The target was a DUF2218 domain-containing protein from Alphaproteobacteria, in a sequence that may cover just one domain: MTETLTYQTGTFTTDHASKYLQQLCKHFAHKIEVEYDPSSARMALPTGPATLAADGDRLTARISGADDAALDRARHIIDDHLKRFAHRENFEAMDWQAA

Its site spanned helices rich in basic and aromatic side chains, along with neighbouring strands and loops. The binder was an antibody Fv, which began as: VH: EVQLVQSGAEVKKPGESLKISCKGSGYSFRFFQIGWVRQMPGKGLEWMGIIDIAQSTTRYSPSFQGQVTISADKSITTAYLQWSSLKASDTAMYYCARNGDDIFSPLEYWGQGTLVTVSS VL: DIVMTQTPLSSPVTLGQPASISCRSSQSLLSDNGDTLLSWLQQRPGQPPRLLIYKASNRFSGVPDRFSGSGAGTDFTLKISRVEAEDVGVYYCMQDLQLPETFGGGTKVEIK

All structures and outcomes here were computed, and none was tested at the bench. Numbering is sequential along each chain. Binder residues are marked heavy or light, and all others are the target's.

In the first round, heavy Arg30 to Ile left predicted affinity about the same. A salt bridge with Asp67 gave way to glancing contact with Pro46 and Ala66, suggesting that the bridge contributed little. The starting design remained the incumbent, the best so far and the basis for the next replacement.

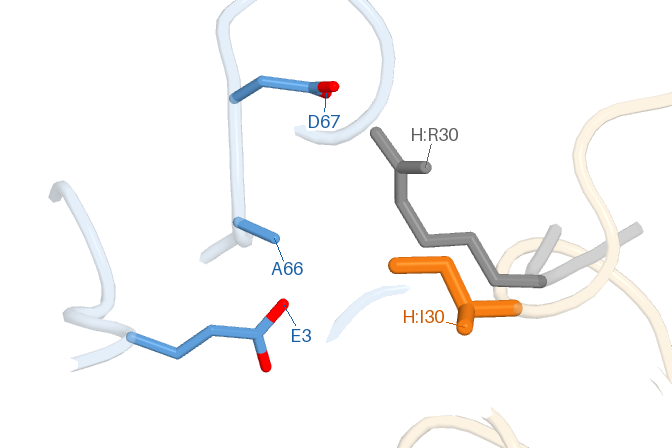
Heavy Arg30 to Ile near Glu3, Ala66 and Asp67, with the old side chain gray, the new one orange and target residues blue. Here and below, any dashes link polar atoms that lie close in one sampled model; the discussion ignores those that don't recur across predictions.

With light Asn33 to Asp, computed binding went down sharply. The asparagine had rested against His27, Arg84 and Phe85, its backbone hydrogen bonded to Arg84, whereas the variant could not be placed reliably. Another negative charge may have been unwelcome beside light Asp32 and light Asp35.

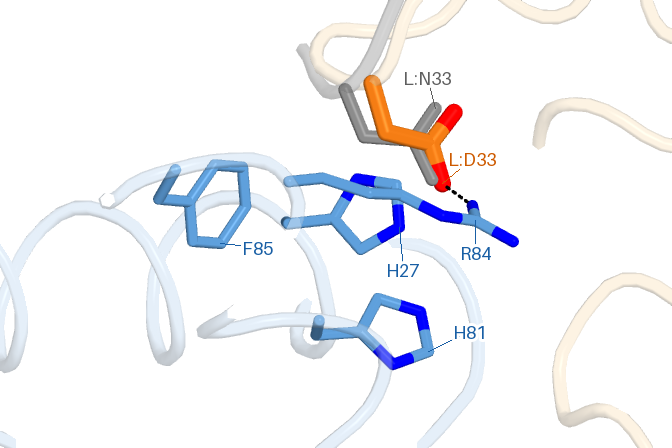
Light Asn33 to Asp, with His27, Arg84 and Phe85.

Heavy Gln55 to Met, heavy Ile103 to Arg and light Asp32 to Thr together made predicted affinity far lower. In the incumbent, the glutamine touched Ala44, the isoleucine lay against Phe28, Ile32 and Pro46, and the aspartate paired with Lys26. No dependable complex emerged. Putting arginine into a hydrophobic patch was a plausible cause, but no replacement was tested alone.

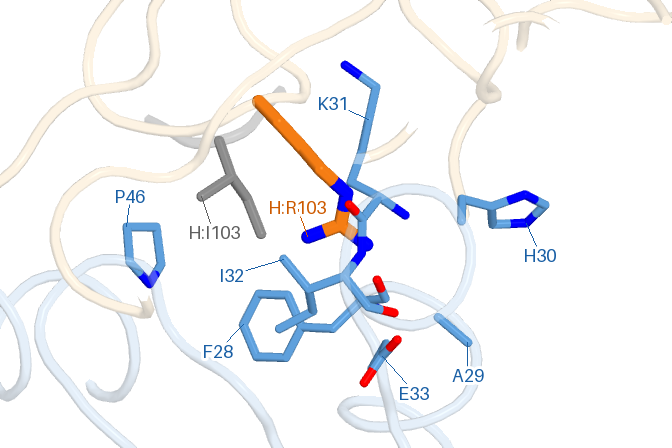
Heavy Ile103 to Arg, laid onto the earlier design's pose, with Phe28, Ile32 and Pro46.

Light Ser31 to His was expected to hurt greatly. The serine had only grazed His27, and the variant's position was uncertain. The ring may have lacked room, though the contacts did not explain so large a loss.

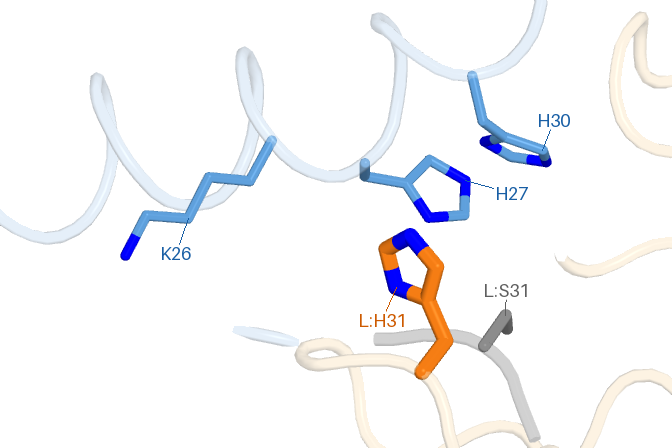
Light Ser31 to His, with Lys26, His27 and His30.

After heavy Ala54 to Leu, computed binding went up, and this variant became the incumbent. Both side chains met Thr47, but leucine offered more nonpolar surface. Elsewhere, heavy Asp102 gained contact with His81, so the benefit may have been partly indirect.

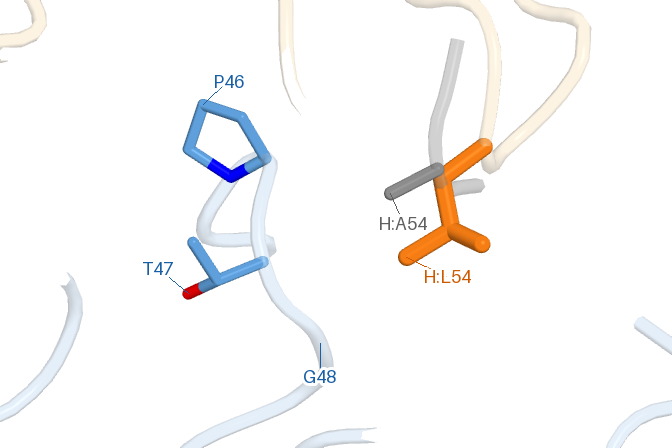
Heavy Ala54 to Leu, with Pro46, Thr47 and Gly48.

Heavy Phe104 to Ser gave much lower predicted affinity. The ring had nestled among His27, Phe28, His30, Lys31 and His81, and without it no binding arrangement could be trusted. A small polar side chain presumably could not fill that space.

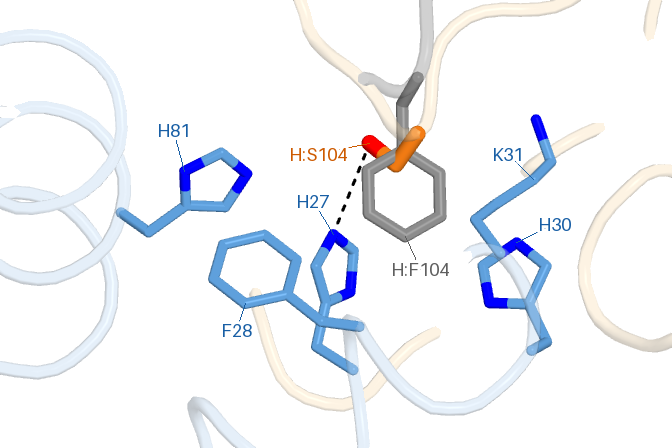
Heavy Phe104 to Ser, with His27, Phe28, Lys31 and His81.

Heavy Phe31 to Ser gave much higher predicted affinity and was carried forward. The ring's contacts with Thr47, Ala66 and Ala70 disappeared, while the serine's backbone hydrogen bonded to Arg73. Heavy Asp101 settled against Arg73 and heavy Leu54 against Glu3, although heavy Gln55 lost a hydrogen bond to Ala44. Removing bulk probably let the surrounding loops seat better.

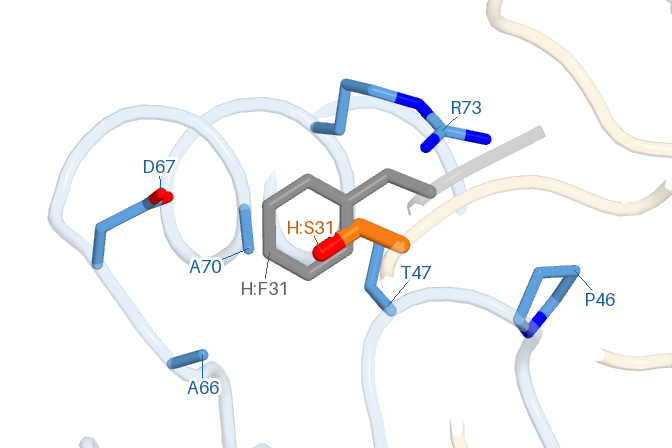
Heavy Phe31 to Ser, with Thr47, Ala66, Ala70 and Arg73.

The next round combined heavy Ser31 to Ile, light Asp96 to Trp and light Leu99 to Gln, and computed binding went down steeply. The isoleucine reached Thr47, Ala69 and Ala70, and the tryptophan preserved a backbone hydrogen bond to Lys31. The glutamine lost leucine's backbone bond with His30 and scarcely met Lys31. Either that loss or renewed bulk at heavy position 31 could have contributed.

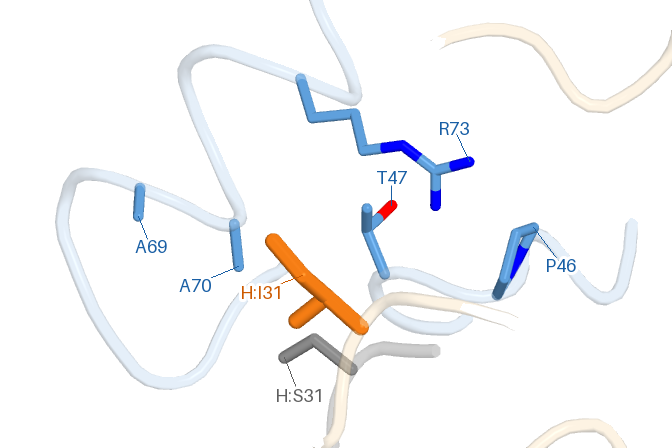
Heavy Ser31 to Ile, with Thr47, Ala69, Ala70 and Arg73.

Light Asn33 to Ala made little difference to predicted affinity and was not adopted in this round. Alanine gave up contact with Phe85 and a hydrogen bond to His81, but still touched His27 and Arg84 and kept the backbone bond to Arg84. The amide therefore seemed dispensable.

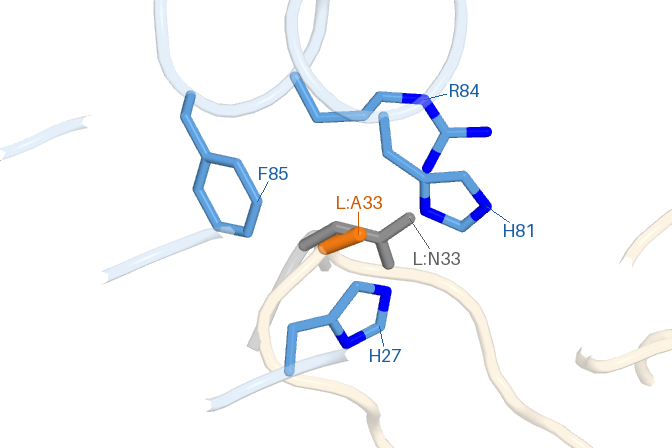
Light Asn33 to Ala, with His27, His81, Arg84 and Phe85.

Heavy Asp52 to Trp, heavy Leu54 to Ile and light Asn33 to Ala were together expected to help, and all entered the incumbent. Where aspartate had only skimmed the target, tryptophan lay against Ile32 and Ala44 and hydrogen bonded to the Ala44 backbone. Isoleucine kept contact with Glu3 and added Leu5. Because the alanine alone had been neutral, the gain probably came from the heavy replacements, whose shares could not be separated.

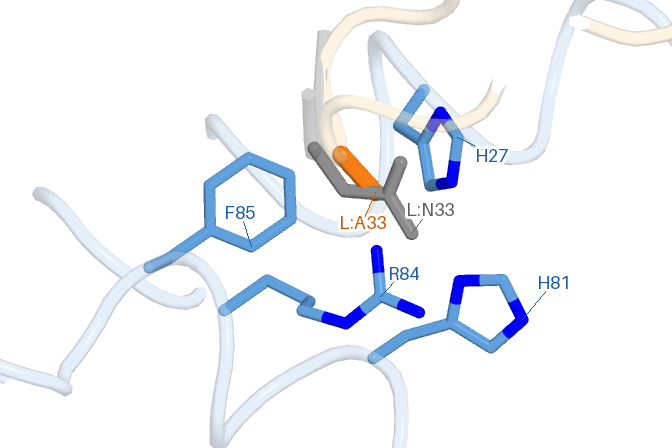
Light Asn33 to Ala, shown among His27, His81, Arg84 and Phe85.

Computed binding held steady with light Gln98 to His, so the incumbent stood. Histidine kept the contact with His30 and added hydrogen bonds to its side chain and backbone. Such bonds may only repay the cost of taking polar groups out of water.

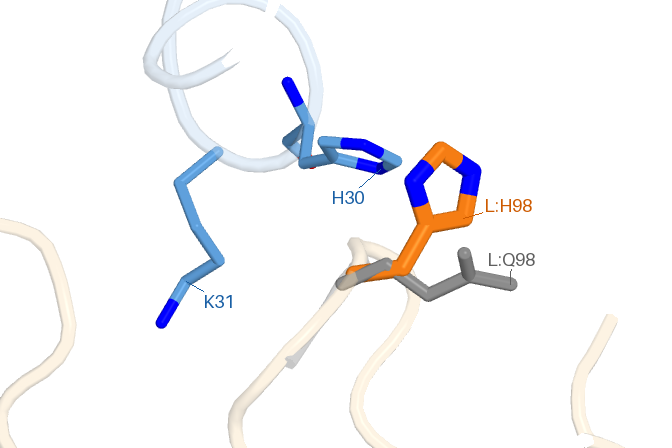
Light Gln98 to His, with His30 and Lys31.

Light Leu97 to Phe left predicted affinity essentially unchanged and was set aside. The ring leaned on His30, which leucine had hardly reached, but covering more of that residue apparently offered little.

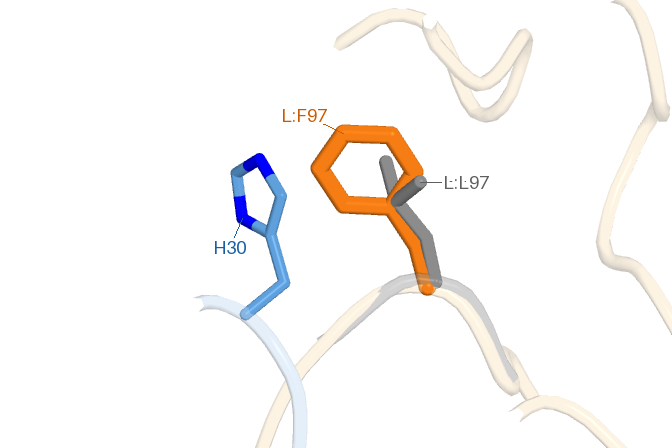
Light Leu97 to Phe, with His30.

For light Leu99 to Tyr, predicted affinity was lower. Tyrosine still met Lys31, but the bond between its backbone and that of His30 was lost, as was the packing of heavy Trp52 against Ala44. The larger ring may have shifted the binder.

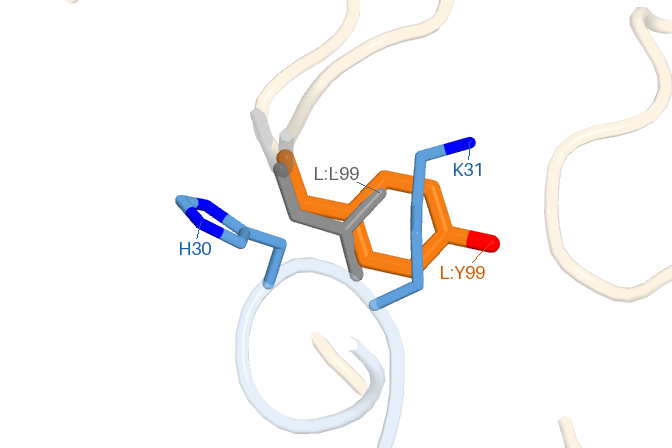
Light Leu99 to Tyr, with His30 and Lys31.

Light Leu99 to Val sent computed binding down. Valine retained both the His30 backbone bond and the Lys31 contact, yet heavy Trp52 again lost its packing against Ala44. Local contacts did not explain the decline, though leucine's particular shape may have mattered to the overall fit.

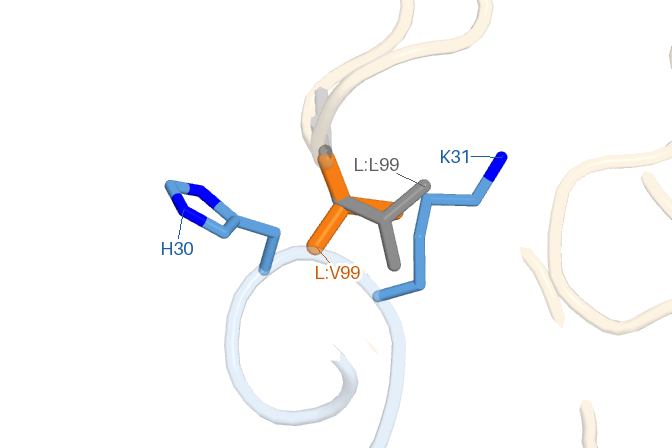
Light Leu99 to Val, with His30 and Lys31.

Heavy Ser31 to Asp was expected to hurt severely. The backbone bond to Arg73 survived, but the new carboxylate sat near Asp67. Repulsion probably disturbed the neighbouring loops: heavy Arg30 paired with Asp67, while heavy Asp101 lost its salt bridge with Arg73 and heavy Trp52 its hold on Ala44.

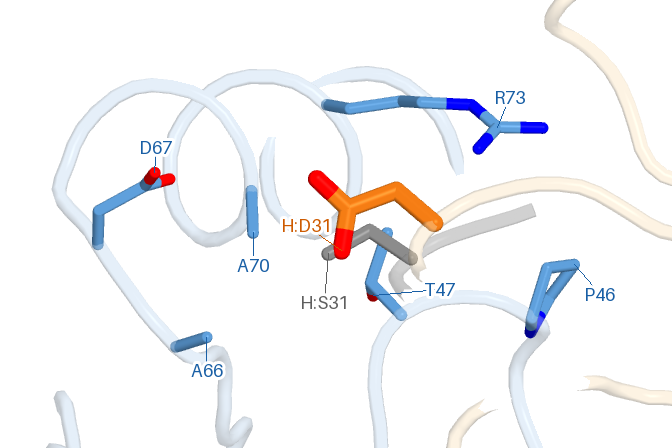
Heavy Ser31 to Asp, with Asp67, Ala70 and Arg73.

With heavy Ser31 to Leu, predicted affinity was far lower. Leucine kept the Arg73 bond and added contact with Ala69 and Ala70, but heavy Arg30 came away from Ala66 and heavy Trp52 from Ala44. As with phenylalanine, local packing seemed to come at the expense of the wider interface.

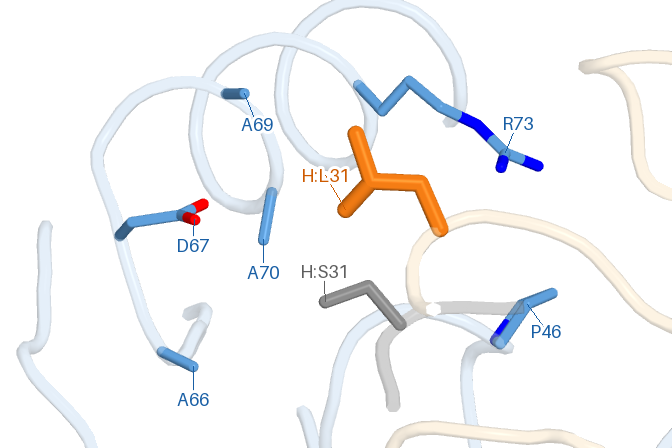
Heavy Ser31 to Leu, with Ala69, Ala70 and Arg73.

Heavy Gln55 to Val was expected neither to help nor to hurt, and was not kept. Valine still touched Pro49 but gave up contact with Ala44 and a hydrogen bond to the Leu45 backbone, implying that these added little net benefit.

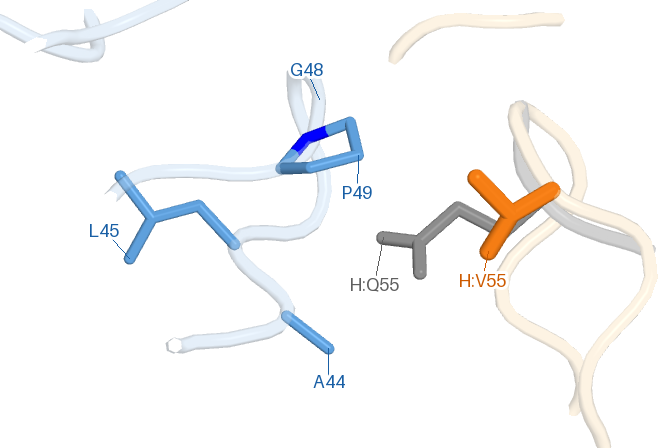
Heavy Gln55 to Val, with Ala44, Leu45 and Pro49.

When heavy Ser31 to Thr, heavy Gln33 to Trp and light Leu99 to Gln came together, computed binding went far down. Threonine added contact with Thr47 and Ala70, tryptophan left Pro46 and merely brushed Ile32, and light Gln99 preserved leucine's contacts. Elsewhere, the heavy chain lost packing against Ala66 and Leu5 and its hydrogen bond to Ala44. Crowding at heavy position 31 would fit the earlier rounds, but was not isolated here.

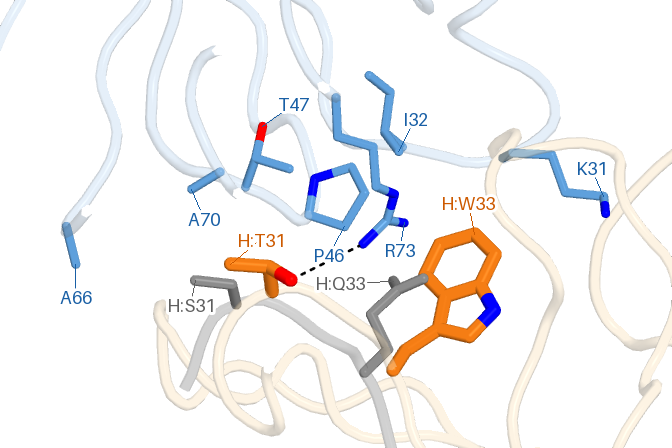
Heavy Ser31 to Thr and heavy Gln33 to Trp, with Ile32, Pro46, Thr47 and Ala70.

The best design overall was the incumbent from the tenth round: VH: EVQLVQSGAEVKKPGESLKISCKGSGYSFRSFQIGWVRQMPGKGLEWMGIIWIIQSTTRYSPSFQGQVTISADKSITTAYLQWSSLKASDTAMYYCARNGDDIFSPLEYWGQGTLVTVSS VL: DIVMTQTPLSSPVTLGQPASISCRSSQSLLSDAGDTLLSWLQQRPGQPPRLLIYKASNRFSGVPDRFSGSGAGTDFTLKISRVEAEDVGVYYCMQDLQLPETFGGGTKVEIK

It differed from the start by heavy Phe31 to Ser, heavy Asp52 to Trp, heavy Ala54 to Ile and light Asn33 to Ala, and its predicted affinity was far higher, with a confidently modelled interface.

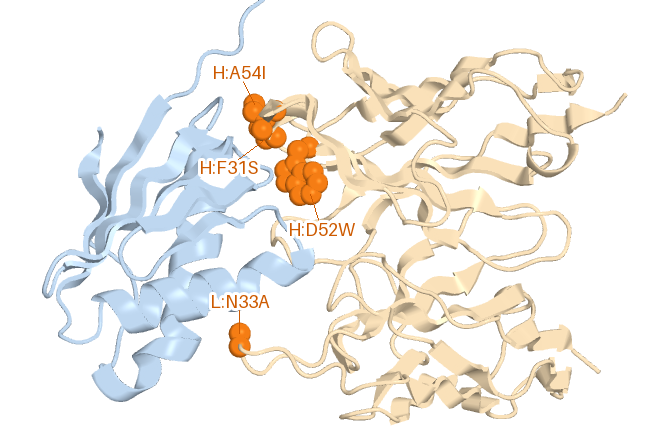
The whole final complex, with the target pale blue, the binder pale orange and side chains that differ from the start as orange spheres.

Against this target, the predictions favored a hydrophobic centre, with heavy Ile103 against Phe28, Ile32 and Pro46, and aromatic heavy Phe104 among His27, Phe28, Lys31 and His81. Around it, acidic side chains met the target's basic ones: heavy Asp101 with Arg73, light Asp32 with Lys26, light Asp35 with Arg84 and light Glu101 with Lys31, although none of these pairs was tested alone. The predictions also favored a small, neutral serine at heavy position 31, leucine at light position 99, and heavy Trp52 together with heavy Ile54 to extend the nonpolar contact.

They argued against bulk or negative charge at heavy position 31, a small polar residue at heavy position 104, histidine at light position 31 and aspartate at light position 33, where either asparagine or alanine served. Extra contacts with His30 brought no computed gain in themselves, so a side chain was best judged by how well the whole interface fitted around it.